Side-chain changes in a minibinder against a bacterial VOC domain protein

The target is a bacterial VOC domain-containing protein, and the sequence here may be just one domain of it. Its site is a set of strands bearing aromatic and other nonpolar side chains, bordered by more polar loops.

Target sequence: MTSPKATLKNAWPYQQDRMNLPVADLDAALPFYETTLGFQLVSRHDTLPKSATIARDGLTLGLAENGGDPEQDGCFFEVDNVVNAFAELQANGLPLEQPGFSMQQHGDVRWKVFFVVAPDGLCYCYGERQA

Starting binder, 76 residues: NEELELIIEANRLIALAERVLRKYKDPEFRKTAEMYLRALQEILENPDRSVEEVYEALRELQEYLMAALEKFERRR

The predicted pose of the binder on its target:
């Protein structure tokens, strides 16, 4: 059997534009997304500002050297199975010192979440709605 | 969707808090920031909390973090 895998269902940016997520060095940032987070590179522009479009599971993100602050940005990813998502990322090389799971109540819906900090400072929340 | 906007904002602030805690090592800052972060996380885990309690916890964490960042960033 292959390692556990999750499916991204939704991606909601903390700021307004998931197609314009700030990175300081695109070339340094991309390997984490391709290797650890499992995105595929769709396209890139190597002229100023450098940018790339990446995708998985029918969802797209844009990374750009746009002068924004990675510490203020990122995405909330909804996944089909947050335990499988965590295991998938660990199998892909996610460092052991990431925070573990926490539970959140939002309205009548309970969520199980974990957080991942990318090397360029962007932080992603992975969450699954609980039955 | 107002529920989704609240989820996104809550998780943005948690992510910011964890990043600022990794960046700045001042013990009193870390103790206080962790206190506010934990208070927000505890309210988010409580199914009986009110929306007003969530907003208050978010506001307190945000105000503390922004004040701390202004202090630390001015010295740089």

The binder's first helix lies across target Trp12, Tyr14, Phe76, Trp111 and Phe115 and reaches the loop holding target Glu71 and Gln72. Its second helix and the following loop meet the target around Gln104, Gln105 and Arg110. All structures and shifts in binding described here are computed, not measured. Each design alters the best one so far, called the incumbent. Residues belong to the binder unless marked as the target's.

Ile7→Leu changes a first-helix residue that sits against target Phe76, His106 and Trp111. There is reason to expect that it makes binding much stronger, and this design becomes the incumbent. Leucine keeps the same partners, while Asn11 gains contact with target Phe76. The two side chains are isomers, so the benefit probably comes from shape: moving the branch outward may suit this aromatic pocket.

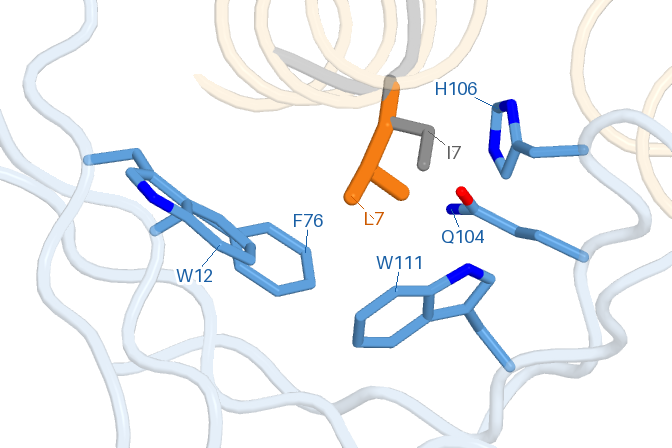
Ile7→Leu, with the old side chain gray, the new one orange and target residues, including Phe76, His106 and Trp111, blue. In every panel, a dashed line is a polar contact in that particular model; the text follows the consensus of the predictions, so the two can differ.

Glu45→Ala shortens a second-helix residue that touches target Met103 and hydrogen-bonds through its backbone to target Arg110. Per the model, it probably leaves affinity about the same, and the incumbent stays. Alanine only grazes target Met103 and Gln104, suggesting that the glutamate contributes little.

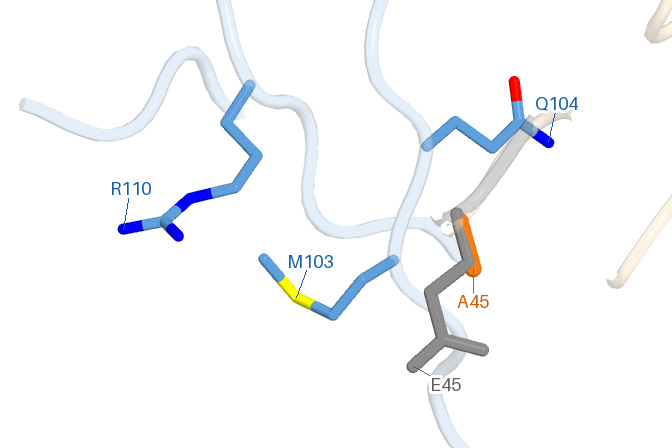
Glu45→Ala beside target Met103, Gln104 and Arg110.

Asn11→Phe replaces a first-helix amide that hydrogen-bonds to target Gln104 amid target Phe76, Phe115 and Cys125. The variant's predicted binding falls far below the incumbent's. The ring keeps those neighbours and reaches target Val113, but the hydrogen bond disappears. Leu44 also trades its contact with target Gln104 and backbone bond with target Gln105 for contact with target His106. The added bulk seems to disturb the second helix's seating.

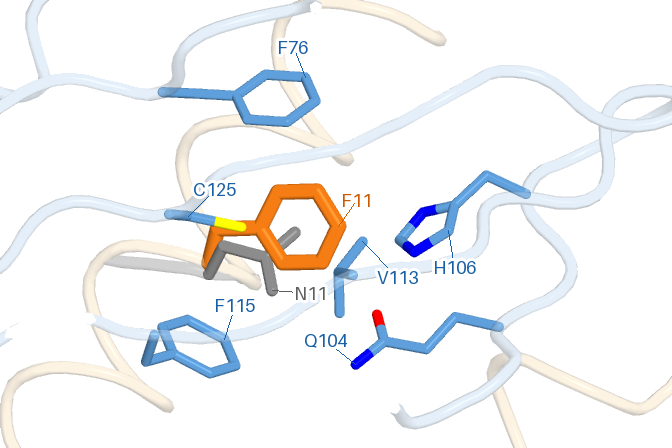
Asn11→Phe among target Phe76, Gln104, Val113 and Phe115.

Asn11→Leu + Ala15→Ile + Glu45→Ile + Pro47→Glu revisits positions 11 and 45, along with an alanine against target Phe115 and Cys123 and a loop proline against target Gln105. There is reason to expect much weaker binding, so the incumbent stands. The binder can no longer be placed reliably. Losing the amide or crowding position 15 could be responsible, but neither is isolated.

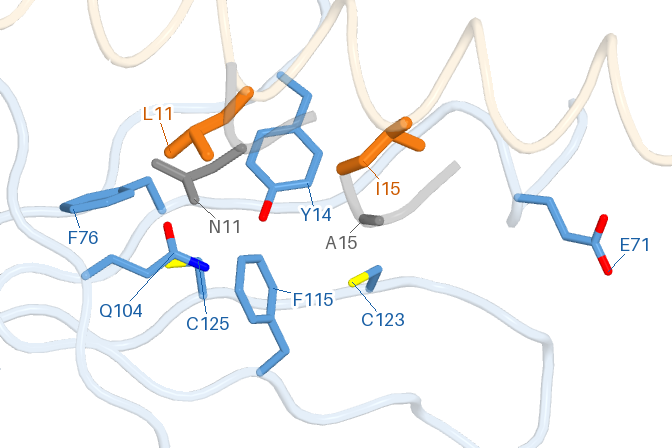
Asn11→Leu and Ala15→Ile with target Phe76, Gln104, Phe115 and Cys123.

Arg19→Lys alters a first-helix residue that forms a salt bridge with target Glu71, touches target Val117 and hydrogen-bonds to the backbone of target Gly121. Per the model, affinity probably changes little, and arginine stays. Lysine bonds to the backbone of target Pro70, Glu71 and Gly121, which may offset the missing salt bridge.

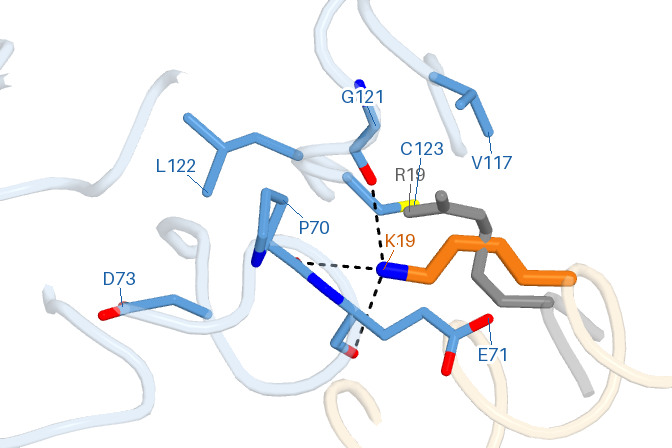
Arg19→Lys near target Pro70, Glu71 and Gly121.

Leu4→Glu puts a charge early in the first helix, where leucine rests on target Trp12. In predicted binding, the variant badly underperforms the incumbent. Glutamate finds no lasting partner and the binder shifts, parting Leu7 from target Phe76 and Trp111, and Ile8 from target Trp12. A nonpolar contact here appears to anchor this end of the helix.

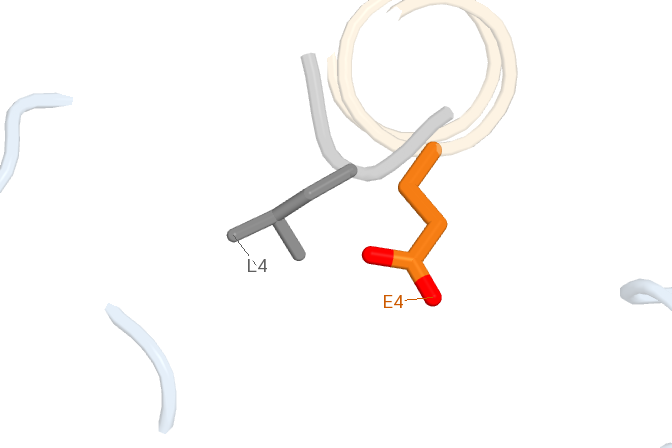
Leu4→Glu, with the old binder laid onto the new pose.

Leu7→Met offers an unbranched side chain to the pocket of target Phe76, His106 and Trp111. Binding is expected to be neither stronger nor weaker, and leucine stays. Methionine keeps these contacts and adds target Trp12, so a flexible nonpolar chain of similar size seems to fit comparably.

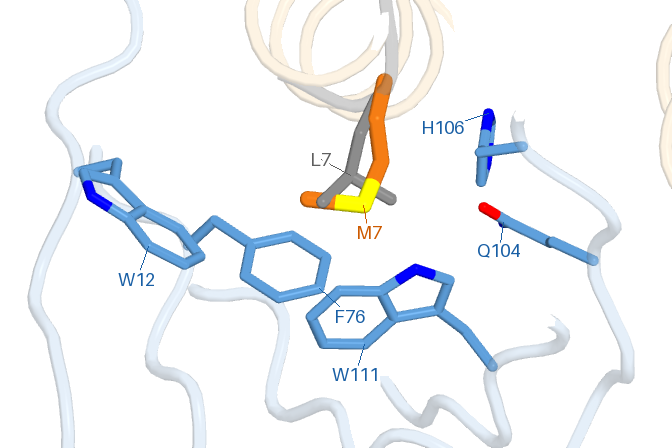
Leu7→Met among target Trp12, Phe76, His106 and Trp111.

Leu7→Gly removes the side chain from that same pocket. Per the model, this probably lowers affinity, and it is set aside. Glycine merely brushes target His106, and although Ile8 now reaches target Phe76, Asn11 loses it. An unfilled pocket is the likely cost, perhaps compounded by glycine's low helix propensity.

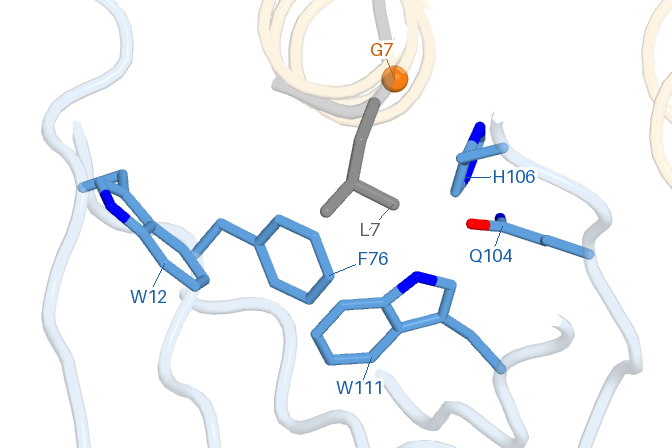
Leu7→Gly with target Phe76, His106 and Trp111.

Glu18→Leu changes a first-helix residue that has no consistent partner on the target. The variant outperforms the incumbent in predicted binding and takes its place. Leucine meets target Phe115, while Ala15 gains target Tyr14 and Arg22 gains target Val117. The change plausibly extends the helix's nonpolar face over a ring that glutamate is poorly suited to cover.

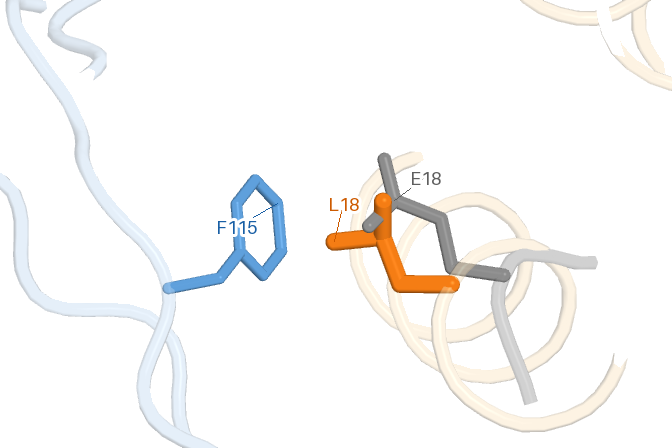
Glu18→Leu beside target Phe115.

Leu7→Lys + Leu16→Glu + Arg19→Thr + Glu45→Thr alters the pocket leucine, a leucine against target Glu71 and Gln72, the arginine paired with target Glu71, and the glutamate by target Met103. There is reason to expect far weaker binding, and the incumbent remains. No dependable arrangement of the complex emerges. Burying lysine could be costly, as could adding an acid near target Glu71 while removing a positive charge, but these effects cannot be separated.

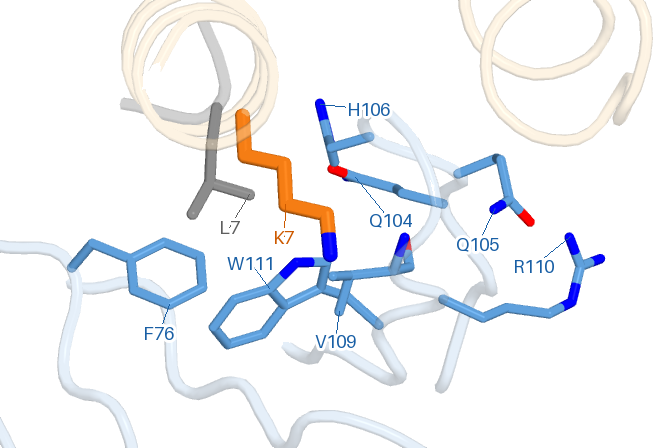
Leu7→Lys near target Phe76, His106 and Trp111, with the variant laid onto the earlier design's pose.

Glu3→Asp shortens an acid at the start of the first helix, next to target Gly107. Per the model, it probably does not alter affinity appreciably, and is not kept. Aspartate touches target His106 instead, apparently an even trade at the interface's rim.

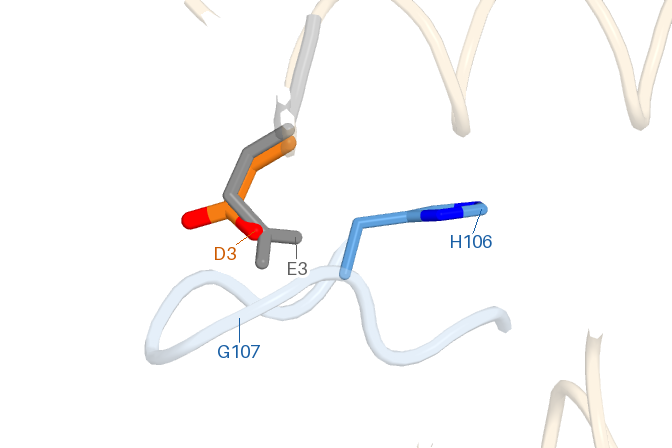
Glu3→Asp beside target His106 and Gly107.

Glu3→Val + Leu4→Phe + Arg19→Lys + Glu45→Asp changes residues that touch target Gly107, Trp12, Glu71 and Met103, respectively. The variant's predicted binding parallels that of the incumbent, which stays. Those contacts all persist. Position 19 loses its salt bridge, Asp45 forms one with target Arg110, and Arg22 hydrogen-bonds to target Gln98. Phenylalanine seems an acceptable nonpolar partner for target Trp12, though gains and losses could be cancelling.

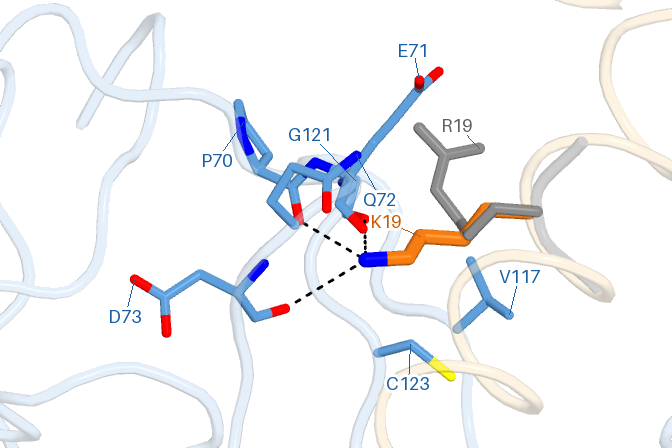
Arg19→Lys with target Glu71, Val117, Gly121 and Cys123.

Arg12→Gly + Leu16→Trp + Arg19→Ser + Glu45→Ala removes an arginine that lies on target Tyr14 and hydrogen-bonds to target Gln72, and also changes neighbours of target Glu71 and Met103. There is reason to expect that the set makes binding stronger, and all four changes enter the incumbent. Gly12 scarcely reaches target Tyr14, and Trp16 lies against target Glu71 and Gln72. Ser19 lacks the salt bridge but still bonds to the backbone of target Gly121, and Ala45 keeps its backbone bond to target Arg110. Tryptophan may cover the loop better, but the contacts do not clearly explain the gain, and no single change can take the credit.

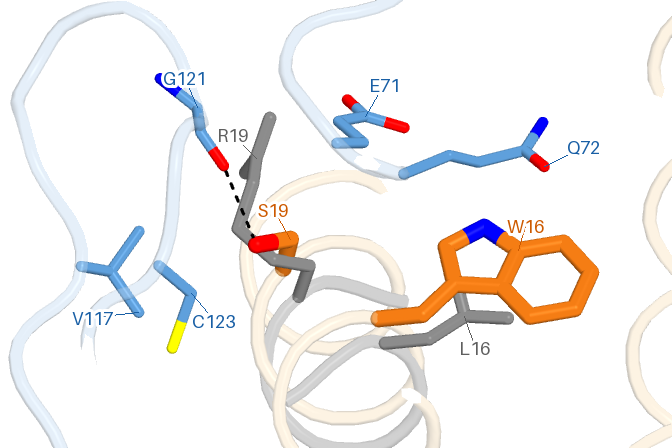
Arg19→Ser and Leu16→Trp near target Glu71, Gln72 and Gly121.

Ala45→Glu restores the original residue where alanine's backbone bonds to target Arg110. Per the model, affinity probably stays level, and alanine is retained. Glutamate regains target Met103 and keeps the bond, again suggesting that this side chain matters little.

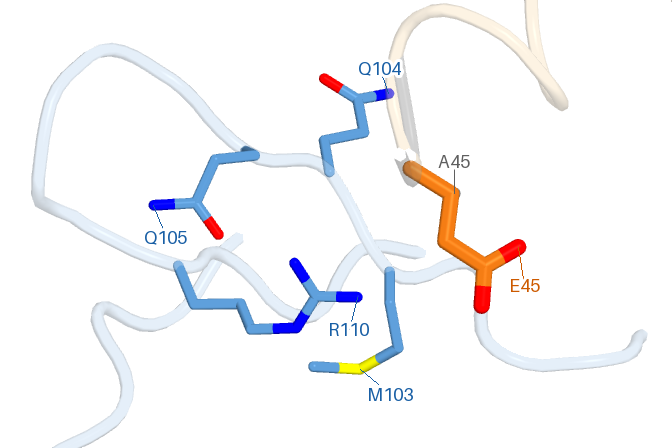
Ala45→Glu beside target Met103 and Arg110.

Leu7→Asn swaps the leucine among target Phe76, His106 and Trp111 for a polar residue of similar size. The variant underperforms the incumbent in modelled binding. Asparagine loses target Trp111, and Asn11 loses target Phe76. The pocket likely offers too little to repay stripping water from this amide.

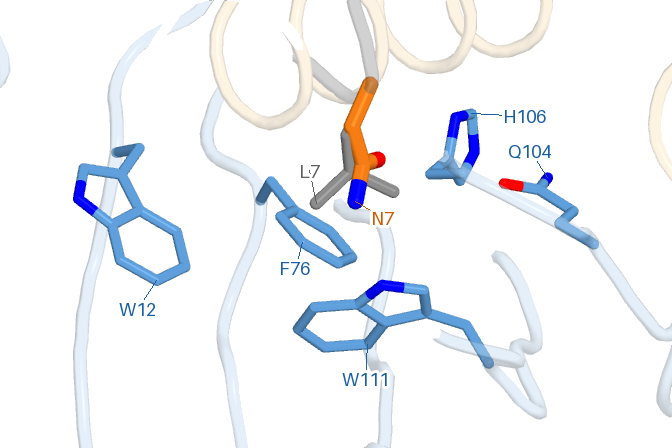
Leu7→Asn among target Phe76, His106 and Trp111.

Glu3→Ser removes the charge beside target Gly107. There is reason to expect binding of about the same strength, so glutamate stays. Serine only skims target His106 and Gly107, consistent with a rim position that bears little load.

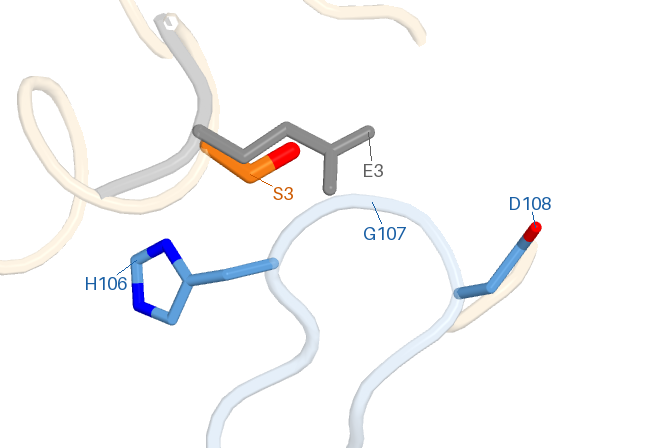
Glu3→Ser near target His106, Gly107 and Asp108.

Leu4→Met + Asn11→Gln + Ser19→Met + Leu44→Asp changes partners of target Trp12, Gln104 and Gly121, plus the second-helix leucine that touches target Gln104 and shares a backbone bond with target Gln105. Per the model, the set probably lowers affinity sharply, and the incumbent holds. Met4 still touches target Trp12 and Gln11 still bonds to target Gln104, but Gln11 loses target Phe115 and Met19 lacks serine's hydrogen bond. Asp44 bonds to target His106 and Gly107, while Ala45 and Pro47 lose their target contacts. A displaced second helix is a plausible cause, though no change is isolated.

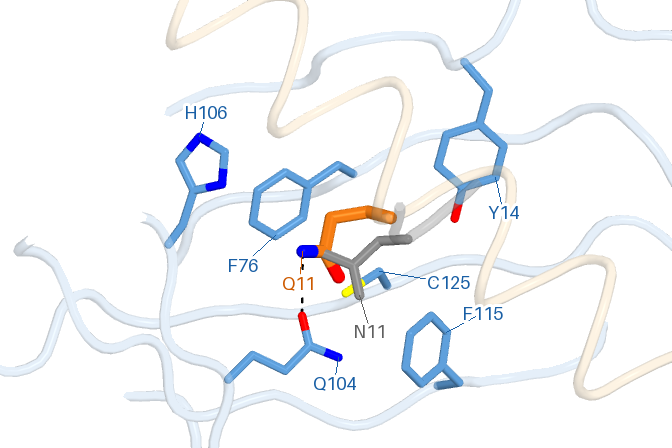
Asn11→Gln with target Phe76, Gln104, Phe115 and Cys125.

The best design overall carries Ile7→Leu + Arg12→Gly + Leu16→Trp + Glu18→Leu + Arg19→Ser + Glu45→Ala. It is predicted to bind far better than the starting binder, and its interface is modelled with confidence.

Final binder: NEELELLIEANGLIAWALSVLRKYKDPEFRKTAEMYLRALQEILANPDRSVEEVYEALRELQEYLMAALEKFERRR

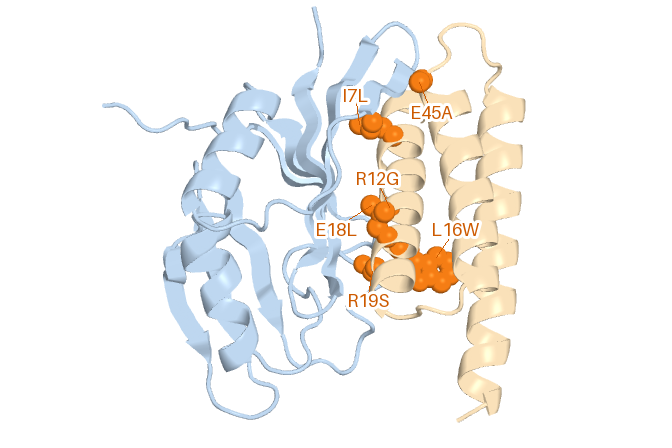
The final complex, with the target pale blue, the binder pale orange and side chains that differ from the start as orange spheres.

The predictions favor a first helix with a well-fitted nonpolar face over the target's aromatic residues. That means leucine, or perhaps phenylalanine, at position 4 against target Trp12, leucine or methionine at 7 among target Phe76, His106 and Trp111, and leucine at 18 on target Phe115. Ile8, Ile14 and Ala15 complete this face, though none is tested alone. Within it, they favor keeping the compact Asn11 bonded to target Gln104, with Leu44 nearby pairing its backbone with target Gln105. Gly12, Trp16 and Ser19 are supported only as a group with Ala45, while positions 3 and 45 tolerate varied side chains. The predictions argue against an acid at 4, against glycine, a polar residue or a return to isoleucine at 7, and against a bulky ring at 11 or combinations that unseat the second helix.